# Mutating a nanobody against a VOC domain-containing protein

The target was a VOC domain-containing protein from Pseudomonadota.

Target sequence: MAAKVHHVGISVPDLDRAVKFFADVFGVTSAKVESDEVRNLYLEFENFTLQITEDPGRLYGETFGRLDHIAITVDDLDTTVQRLQDHDVAMVWEKPVRVGDVRCNFTRRQGGVGVVFQLSDEHGATHPSQEFHPGMMTDLIEEP

Starting nanobody, numbered sequentially along the chain: EVQLVESGGGLVQAGGSLRLSCVASGISVQNEEWAWYRQPPGNERDWVATIEDDETIEADSVKGRFTVSRDNAKNTLYLQMNSLEPEDTATYYCWDRWLNIWGQGTLVTVSS

In silico complex, binder last:
Amino acid sequence: MAAKVHHVGISVPDLDRAVKFFADVFGVTSAKVESDEVRNLYLEFENFTLQITEDPGRLYGETFGRLDHIAITVDDLDTTVQRLQDHDVAMVWEKPVRVGDVRCNFTRRQGGVGVVFQLSDEHGATHPSQEFHPGMMTDLIEEP
Amino acid sequence: EVQLVESGGGLVQAGGSLRLSCVASGISVQNEEWAWYRQPPGNERDWVATIEDDETIEADSVKGRFTVSRDNAKNTLYLQMNSLEPEDTATYYCWDRWLNIWGQGTLVTVSS
Repeated sequence: MAAKVHHVGISVPDLDRAVKFFADVFGVTSAKVESDEVRNLYLEFENFTLQITEDPGRLYGETFGRLDHIAITVDDLDTTVQRLQDHDVAMVWEKPVRVGDVRCNFTRRQGGVGVVFQLSDEHGATHPSQEFHPGMMTDLIEEP
Repeated sequence: EVQLVESGGGLVQAGGSLRLSCVASGISVQNEEWAWYRQPPGNERDWVATIEDDETIEADSVKGRFTVSRDNAKNTLYLQMNSLEPEDTATYYCWDRWLNIWGQGTLVTVSS
């Protein structure tokens, strides 16, 4: 079994502030913006992708962002879910949901190791329960 | 097929109340992370309130007036809106965070 981290997700209340922070502090300038009614930004580090979701509906306290989820691609979602349940980690859905060419499920935020795992595989299905159509993505970043 | 359908909008006098419903099909609302957003006429869609398990968070503009809840048996998310004001006039949408899907919306009009 070869589990791979696909991306790490953080949520922020203000995406523009987050973009500025990562550009200023880490020099990350390669990004893909997915803009729908809720904005997502995918920052490309040399070896890894960070997803930043603008989500004002979270509790940030004194931080301007928080860890949201870790996305892991696995060989077999059904087997991985069974192992999670054997360790008393509950899933968001009883059955996986198809998103495009992948099946996915999430661990519950409450419980487990204190982080949501987004789990996916490319196990074939004849008909997905829902297909996602992400909003139009733009690469435009406004200059200061 | 996962679908979200809002209902319960309408015309109401200022100071009145409405309860909006968002019925989900194809997934369970029980363990999901859900939110209500609203889009005032001619404006951007704004966050209203979130429910995450049993925790709720409301925008400052609606805090103390709006309450979210869910009924797992009916697979339905609710937004109870009290003490309505004309600035609450908007199309209200429910949003499933993990699937990033929206309902079609329900219009709320608050008259003076």

All structures were generated by a model, and effects on binding were computed from them rather than measured.

## N31G, E52Q and L99R

In the starting nanobody, the first template, Asn31 touched target Val92 and Arg108. Binder Glu52 paired with target Arg58, Arg66 and Arg109, and Leu99 rested on target Trp93, Val97 and Phe132. The mutations were predicted to diminish binding greatly. The variant could not be placed reliably, perhaps because it both lost an acid facing arginines and put a charge on a hydrophobic patch.

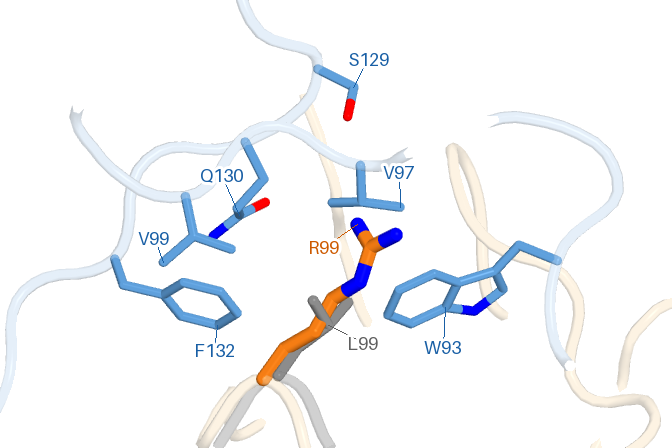
L99R overlaid on the template's pose, with the old side chain gray, the new orange, and target residues including Trp93 and Val97 blue. The close-ups each come from a single predicted structure, whose polar contacts are dashed; the text goes by what most predictions agree on, which may be fewer bonds.

## D53E and W98H

Binder Asp53 paired with target Arg108 and touched Gln110, while binder Trp98 lay against target Asp68, His69, Trp93, Phe106 and Val116. This variant was expected to be a stronger binder and became the template. Glu53 kept the salt bridge and added hydrogen bonds to the target backbone at Arg109 and Gln110, and the smaller His98 met target Val92, Trp93 and Phe106. Glutamate's longer reach may have offset salt bridges lost elsewhere, although neither mutation was tested alone.

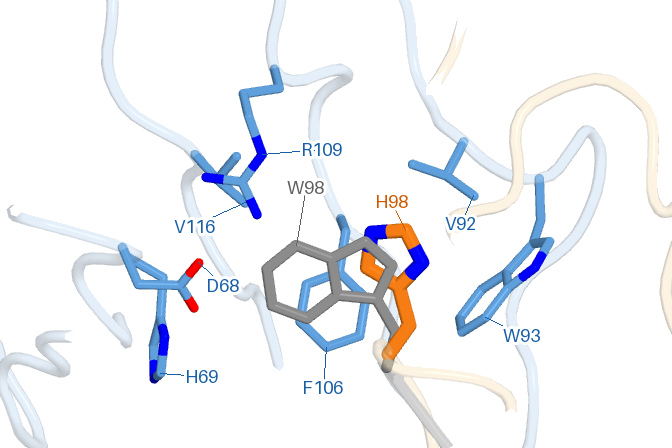
W98H near target Val92, Trp93 and Phe106.

## E33N, I57Y and R97H

Binder Glu33 and Arg97 formed salt bridges with target Arg109 and Asp55, respectively, and Ile57 touched target Arg58 and Leu59. Replacing them was predicted to diminish binding. Asn33 had no lasting contact, Tyr57 kept only target Leu59, and His97 hydrogen-bonded to target Asp68. The loss of charge pairing was a plausible cause.

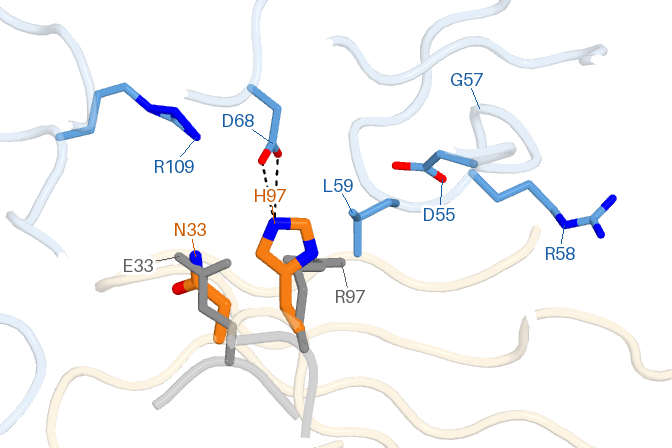
R97H and E33N with target Asp55, Asp68 and Arg109.

## T50D, W95Q and L99V

In the template, Thr50 hydrogen-bonded to the backbone of target Gly57, Trp95 touched target Val38, and Leu99 covered target Trp93 and Val97. The variant was expected to be a much weaker binder. No dependable pose emerged, so contacts could not explain the result.

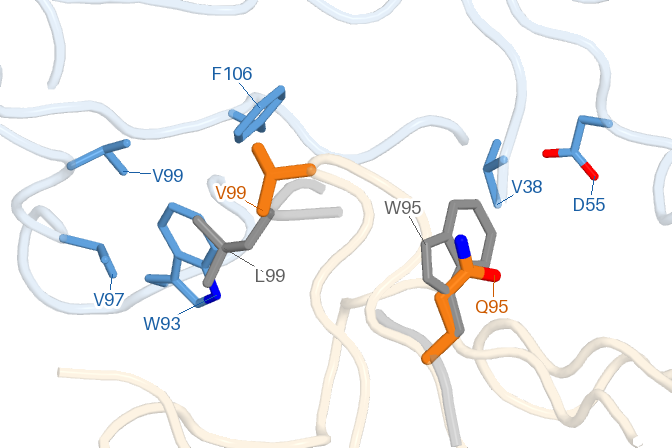
L99V and W95Q overlaid on the template's pose near target Val38, Trp93 and Val97.

## N31R, T50R and I57L

Binder Asn31 lay on target Val92 and Arg108, Thr50 on target Gly57, and Ile57 on target Arg58 and Leu59. Diminished binding was predicted for this combination. Both new arginines hydrogen-bonded to the target backbone, but Arg31 sat close to target Arg108, and Leu57 only grazed the surface. Charge repulsion and looser packing may both have contributed.

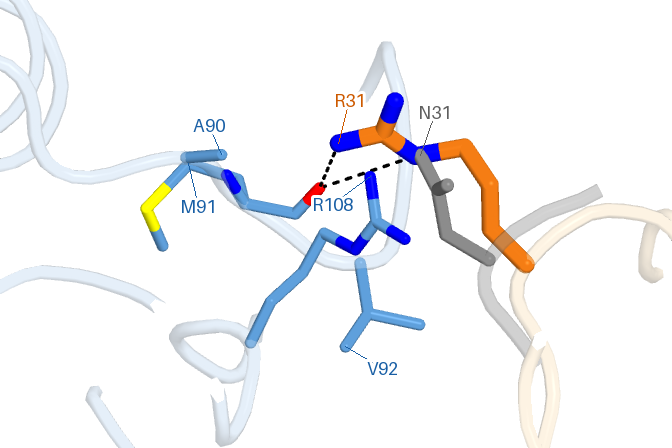
N31R beside target Met91, Val92 and Arg108.

## W95L and R97Y

Binder Trp95 touched target Val38, and Arg97 paired with target Asp55 while lying near the target's positive Arg58 and Arg109. Predicted binding was essentially unchanged, and the template was retained. Leu95 lost steady contact, whereas Tyr97 hydrogen-bonded to target Asp55 and leaned on Arg58. Relief from repulsion may have balanced the lost salt bridge.

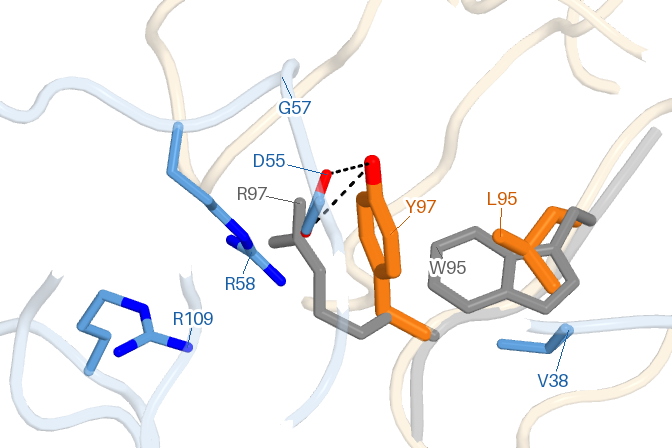
R97Y and W95L with target Val38, Asp55 and Arg58.

## N31S and L99N

The template's Asn31 contacted target Val92 and Arg108, and its Leu99 contacted target Trp93 and Val97. These mutations were predicted to diminish binding sharply, and the variant had no convincing placement. Asparagine is near leucine in size but polar, so it probably suited the hydrophobic patch poorly, though Ser31 could have shared the blame.

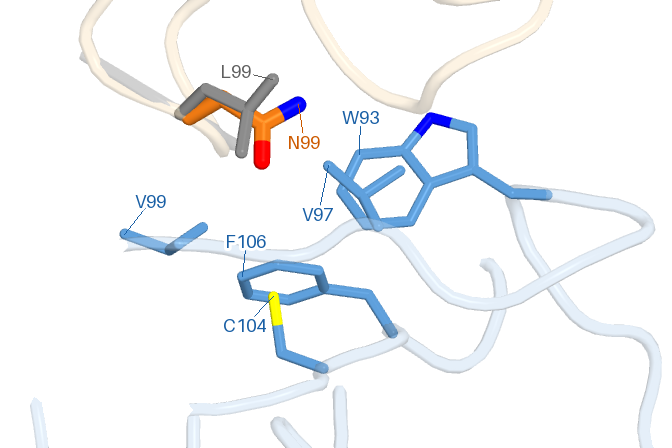
L99N overlaid on the template's pose near target Trp93, Val97 and Phe106.

## D54E, I57L and L99Y

Binder Asp54 had no regular partner, Ile57 met target Arg58 and Leu59, and Leu99 met target Trp93 and Val97. The resulting nanobody was expected to be a weaker binder. Glu54 remained free, and Leu57 and Tyr99 kept their predecessors' partners, leaving no clear explanation in the contacts.

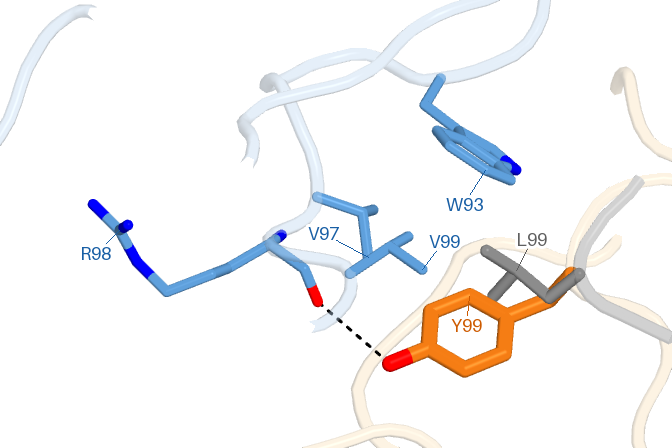
L99Y beside target Trp93 and Val97.

## E33T and D54P

Binder Glu33 paired with target Arg109, while binder Asp54 made no persistent contact. Mutating both was predicted to diminish binding. Pro54 reached target Gln110, but Thr33 lost the salt bridge and binder Glu32 let go of target Trp93. As with E33N, removing the acid may have been costly.

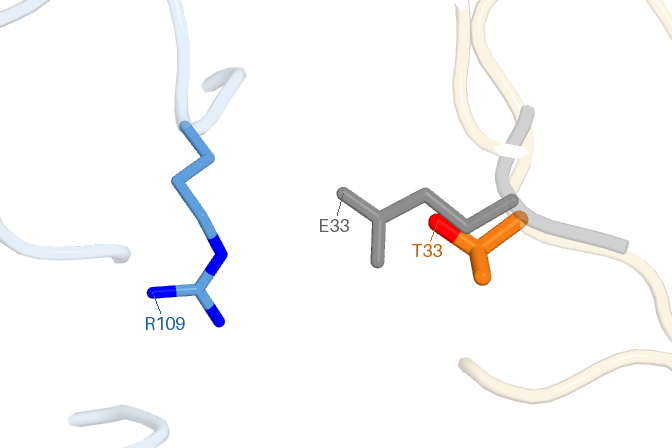
E33T with target Arg109.

## N31Q, E32V and E52Q

Binder Asn31 touched target Val92 and Arg108, Glu32 touched target Val92 and hydrogen-bonded to Trp93, and binder Glu52 paired with target Arg58 and Arg109. This variant was expected to be a far weaker binder. Gln31 kept the same partners, Val32 retained only packing against target Trp93, and Gln52 scarcely reached the arginines. Both variants carrying E52Q fared very poorly, suggesting that a neutral amide could not replace this acid.

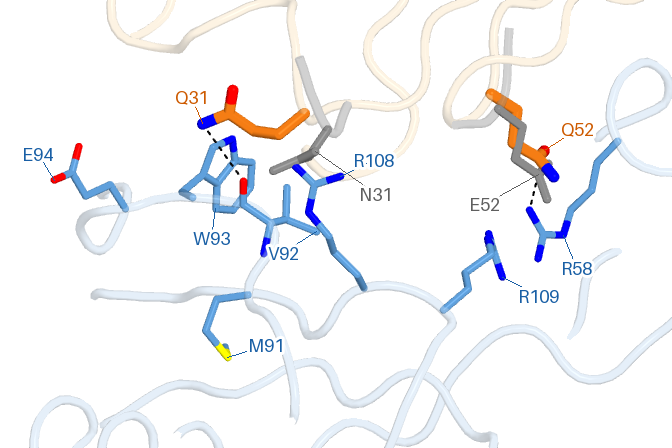
N31Q and E52Q with target Arg58, Val92, Arg108 and Arg109.

## E53Y, W95R and L99P

Binder Glu53 engaged target Arg108 and the neighboring backbone, Trp95 touched target Val38, and Leu99 touched target Trp93 and Val97. Binding was predicted to diminish greatly. The nanobody shifted, with Tyr53 on target Arg109, Arg95 paired with target Asp55, and Pro99 on target Val92 and Trp93. These contacts apparently failed to compensate for losing the Glu53 salt bridge and the packing of binder Asn31.

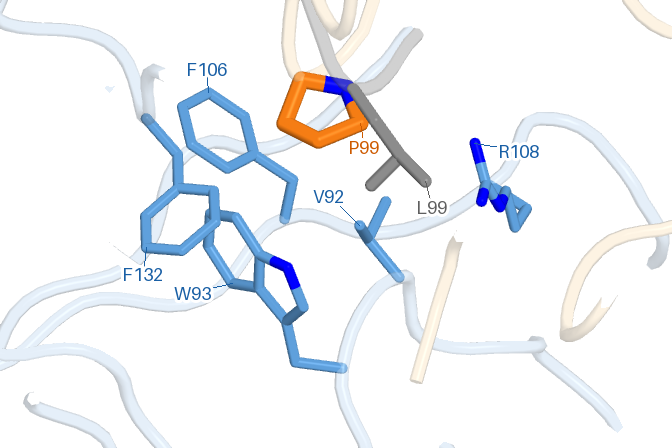
L99P near target Val92 and Trp93, with the template overlaid on the variant's pose.

## N31F, E32G and N100Q

Binder Asn31 rested on target Val92 and Arg108, while binder Glu32 and Asn100 hydrogen-bonded to target Trp93 and Asp36, respectively. The mutations were predicted to boost binding, and this variant became the template. Phe31 kept the same partners, Gly32 merely brushed target Val92, and Gln100 hydrogen-bonded to target Asn40 and Thr53. Binder Ile27 also gained target Val97, although binder Glu53 lost its backbone hydrogen bonds. A broad ring at 31 and a longer amide at 100 may both have helped.

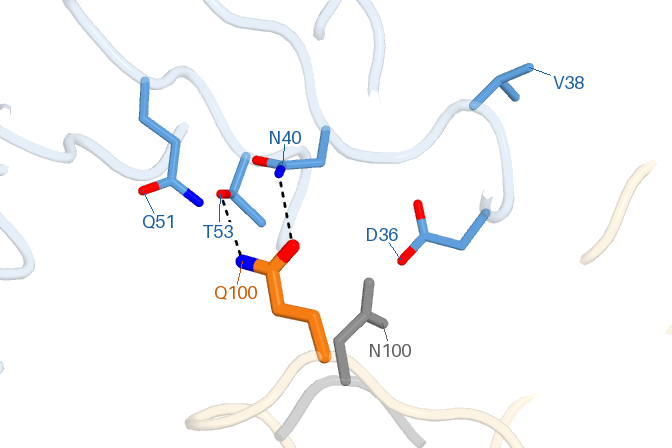
N100Q with target Asp36, Asn40 and Thr53.

## G32W and R97H

In the new template, Gly32 grazed target Val92, and Arg97 engaged target Asp55, Arg58 and the Gly57 backbone. The variant was expected to be a much weaker binder. Trp32 gained no real contact, His97 hydrogen-bonded to target Arg58 and Asp68, and binder Glu33 stopped packing against target Arg109. The bulky tryptophan may have disturbed its loop.

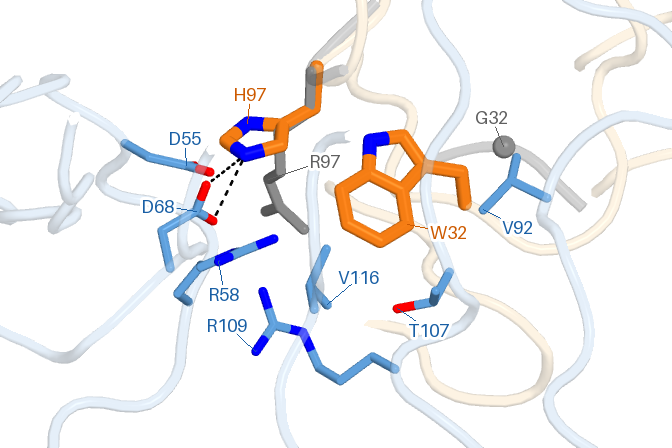
R97H and G32W with target Arg58, Asp68 and Val92.

## F31Q and W95Y

Binder Phe31 lay against target Val92 and Arg108, and Trp95 now touched target Asp55. This pair of mutations was predicted to diminish binding. Gln31 kept the same neighbors, while Tyr95 met target Val38. Losing the phenylalanine's nonpolar surface was a possible reason, but the contacts did not settle it.

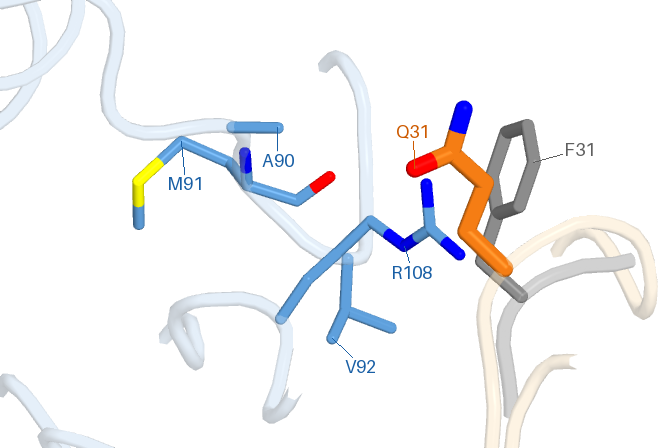
F31Q beside target Val92 and Arg108.

## S28E, E55D and R97H

Binder Ser28 skimmed target Trp93, binder Glu55 had no steady partner, and Arg97 paired with target Asp55. Predicted binding stayed about level, so the template was kept. Glu28 contacted target Trp93 and the like-charged Glu94, binder Asp55 hydrogen-bonded to target Gln110, and His97 did so to target Asp55, Arg58 and Asp68. Tolerance of histidine here suggested that G32W drove the earlier large loss, unless the accompanying mutations masked a cost.

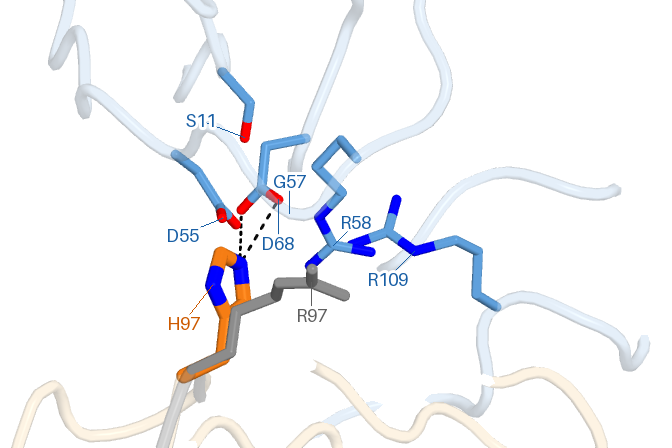
R97H with target Asp55, Arg58 and Asp68.

## I27T and S28Y

Binder Ile27 sat on target Trp93 and Val97, with binder Ser28 at the edge of Trp93. The prediction for this variant was diminished binding. Thr27 hardly reached the patch, Tyr28 took over those contacts, and binder His98 lost target Trp93. The ring apparently could not substitute for isoleucine's fit.

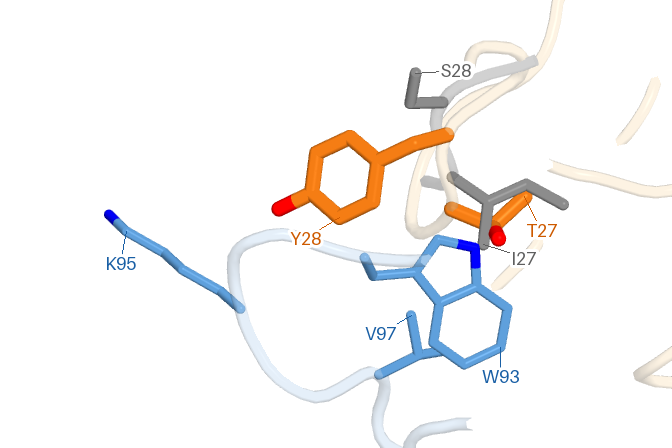
I27T and S28Y near target Trp93 and Val97.

## What the predictions favored

The best design carried N31F, E32G, D53E, W98H and N100Q. Its interface was modelled with confidence, and it was expected to be a much stronger binder than the starting nanobody.

Final sequence: EVQLVESGGGLVQAGGSLRLSCVASGISVQFGEWAWYRQPPGNERDWVATIEEDETIEADSVKGRFTVSRDNAKNTLYLQMNSLEPEDTATYYCWDRHLQIWGQGTLVTVSS

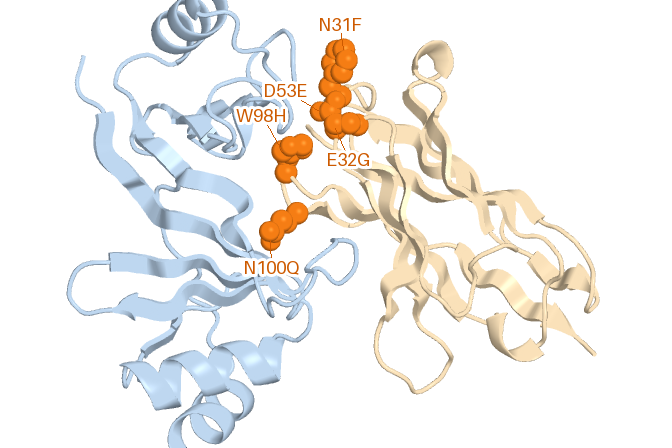
The final complex, with the target pale blue, the binder pale orange and mutated side chains as orange spheres.

Because mutations always came in groups, preferences at single positions remained inferences. The predictions favored nonpolar or ring side chains around target Val92, Trp93, Val97 and Phe106, supplied by binder Ile27, Phe31, His98 and Leu99. They also favored acids at binder positions 33, 52 and 53, facing target Arg109, Arg58 and Arg108, and a glutamine at binder position 100 reaching target Asn40 and Thr53. Binder position 97 appeared more permissive, accepting arginine, tyrosine or histidine when a polar link to target Asp55 survived.

The predictions argued against neutralizing those acids, placing a positive charge beside target Arg108, or putting valine or tryptophan at binder position 32. Most consistently, they favored keeping binder Leu99, since every variant that replaced it was expected to be a weaker binder.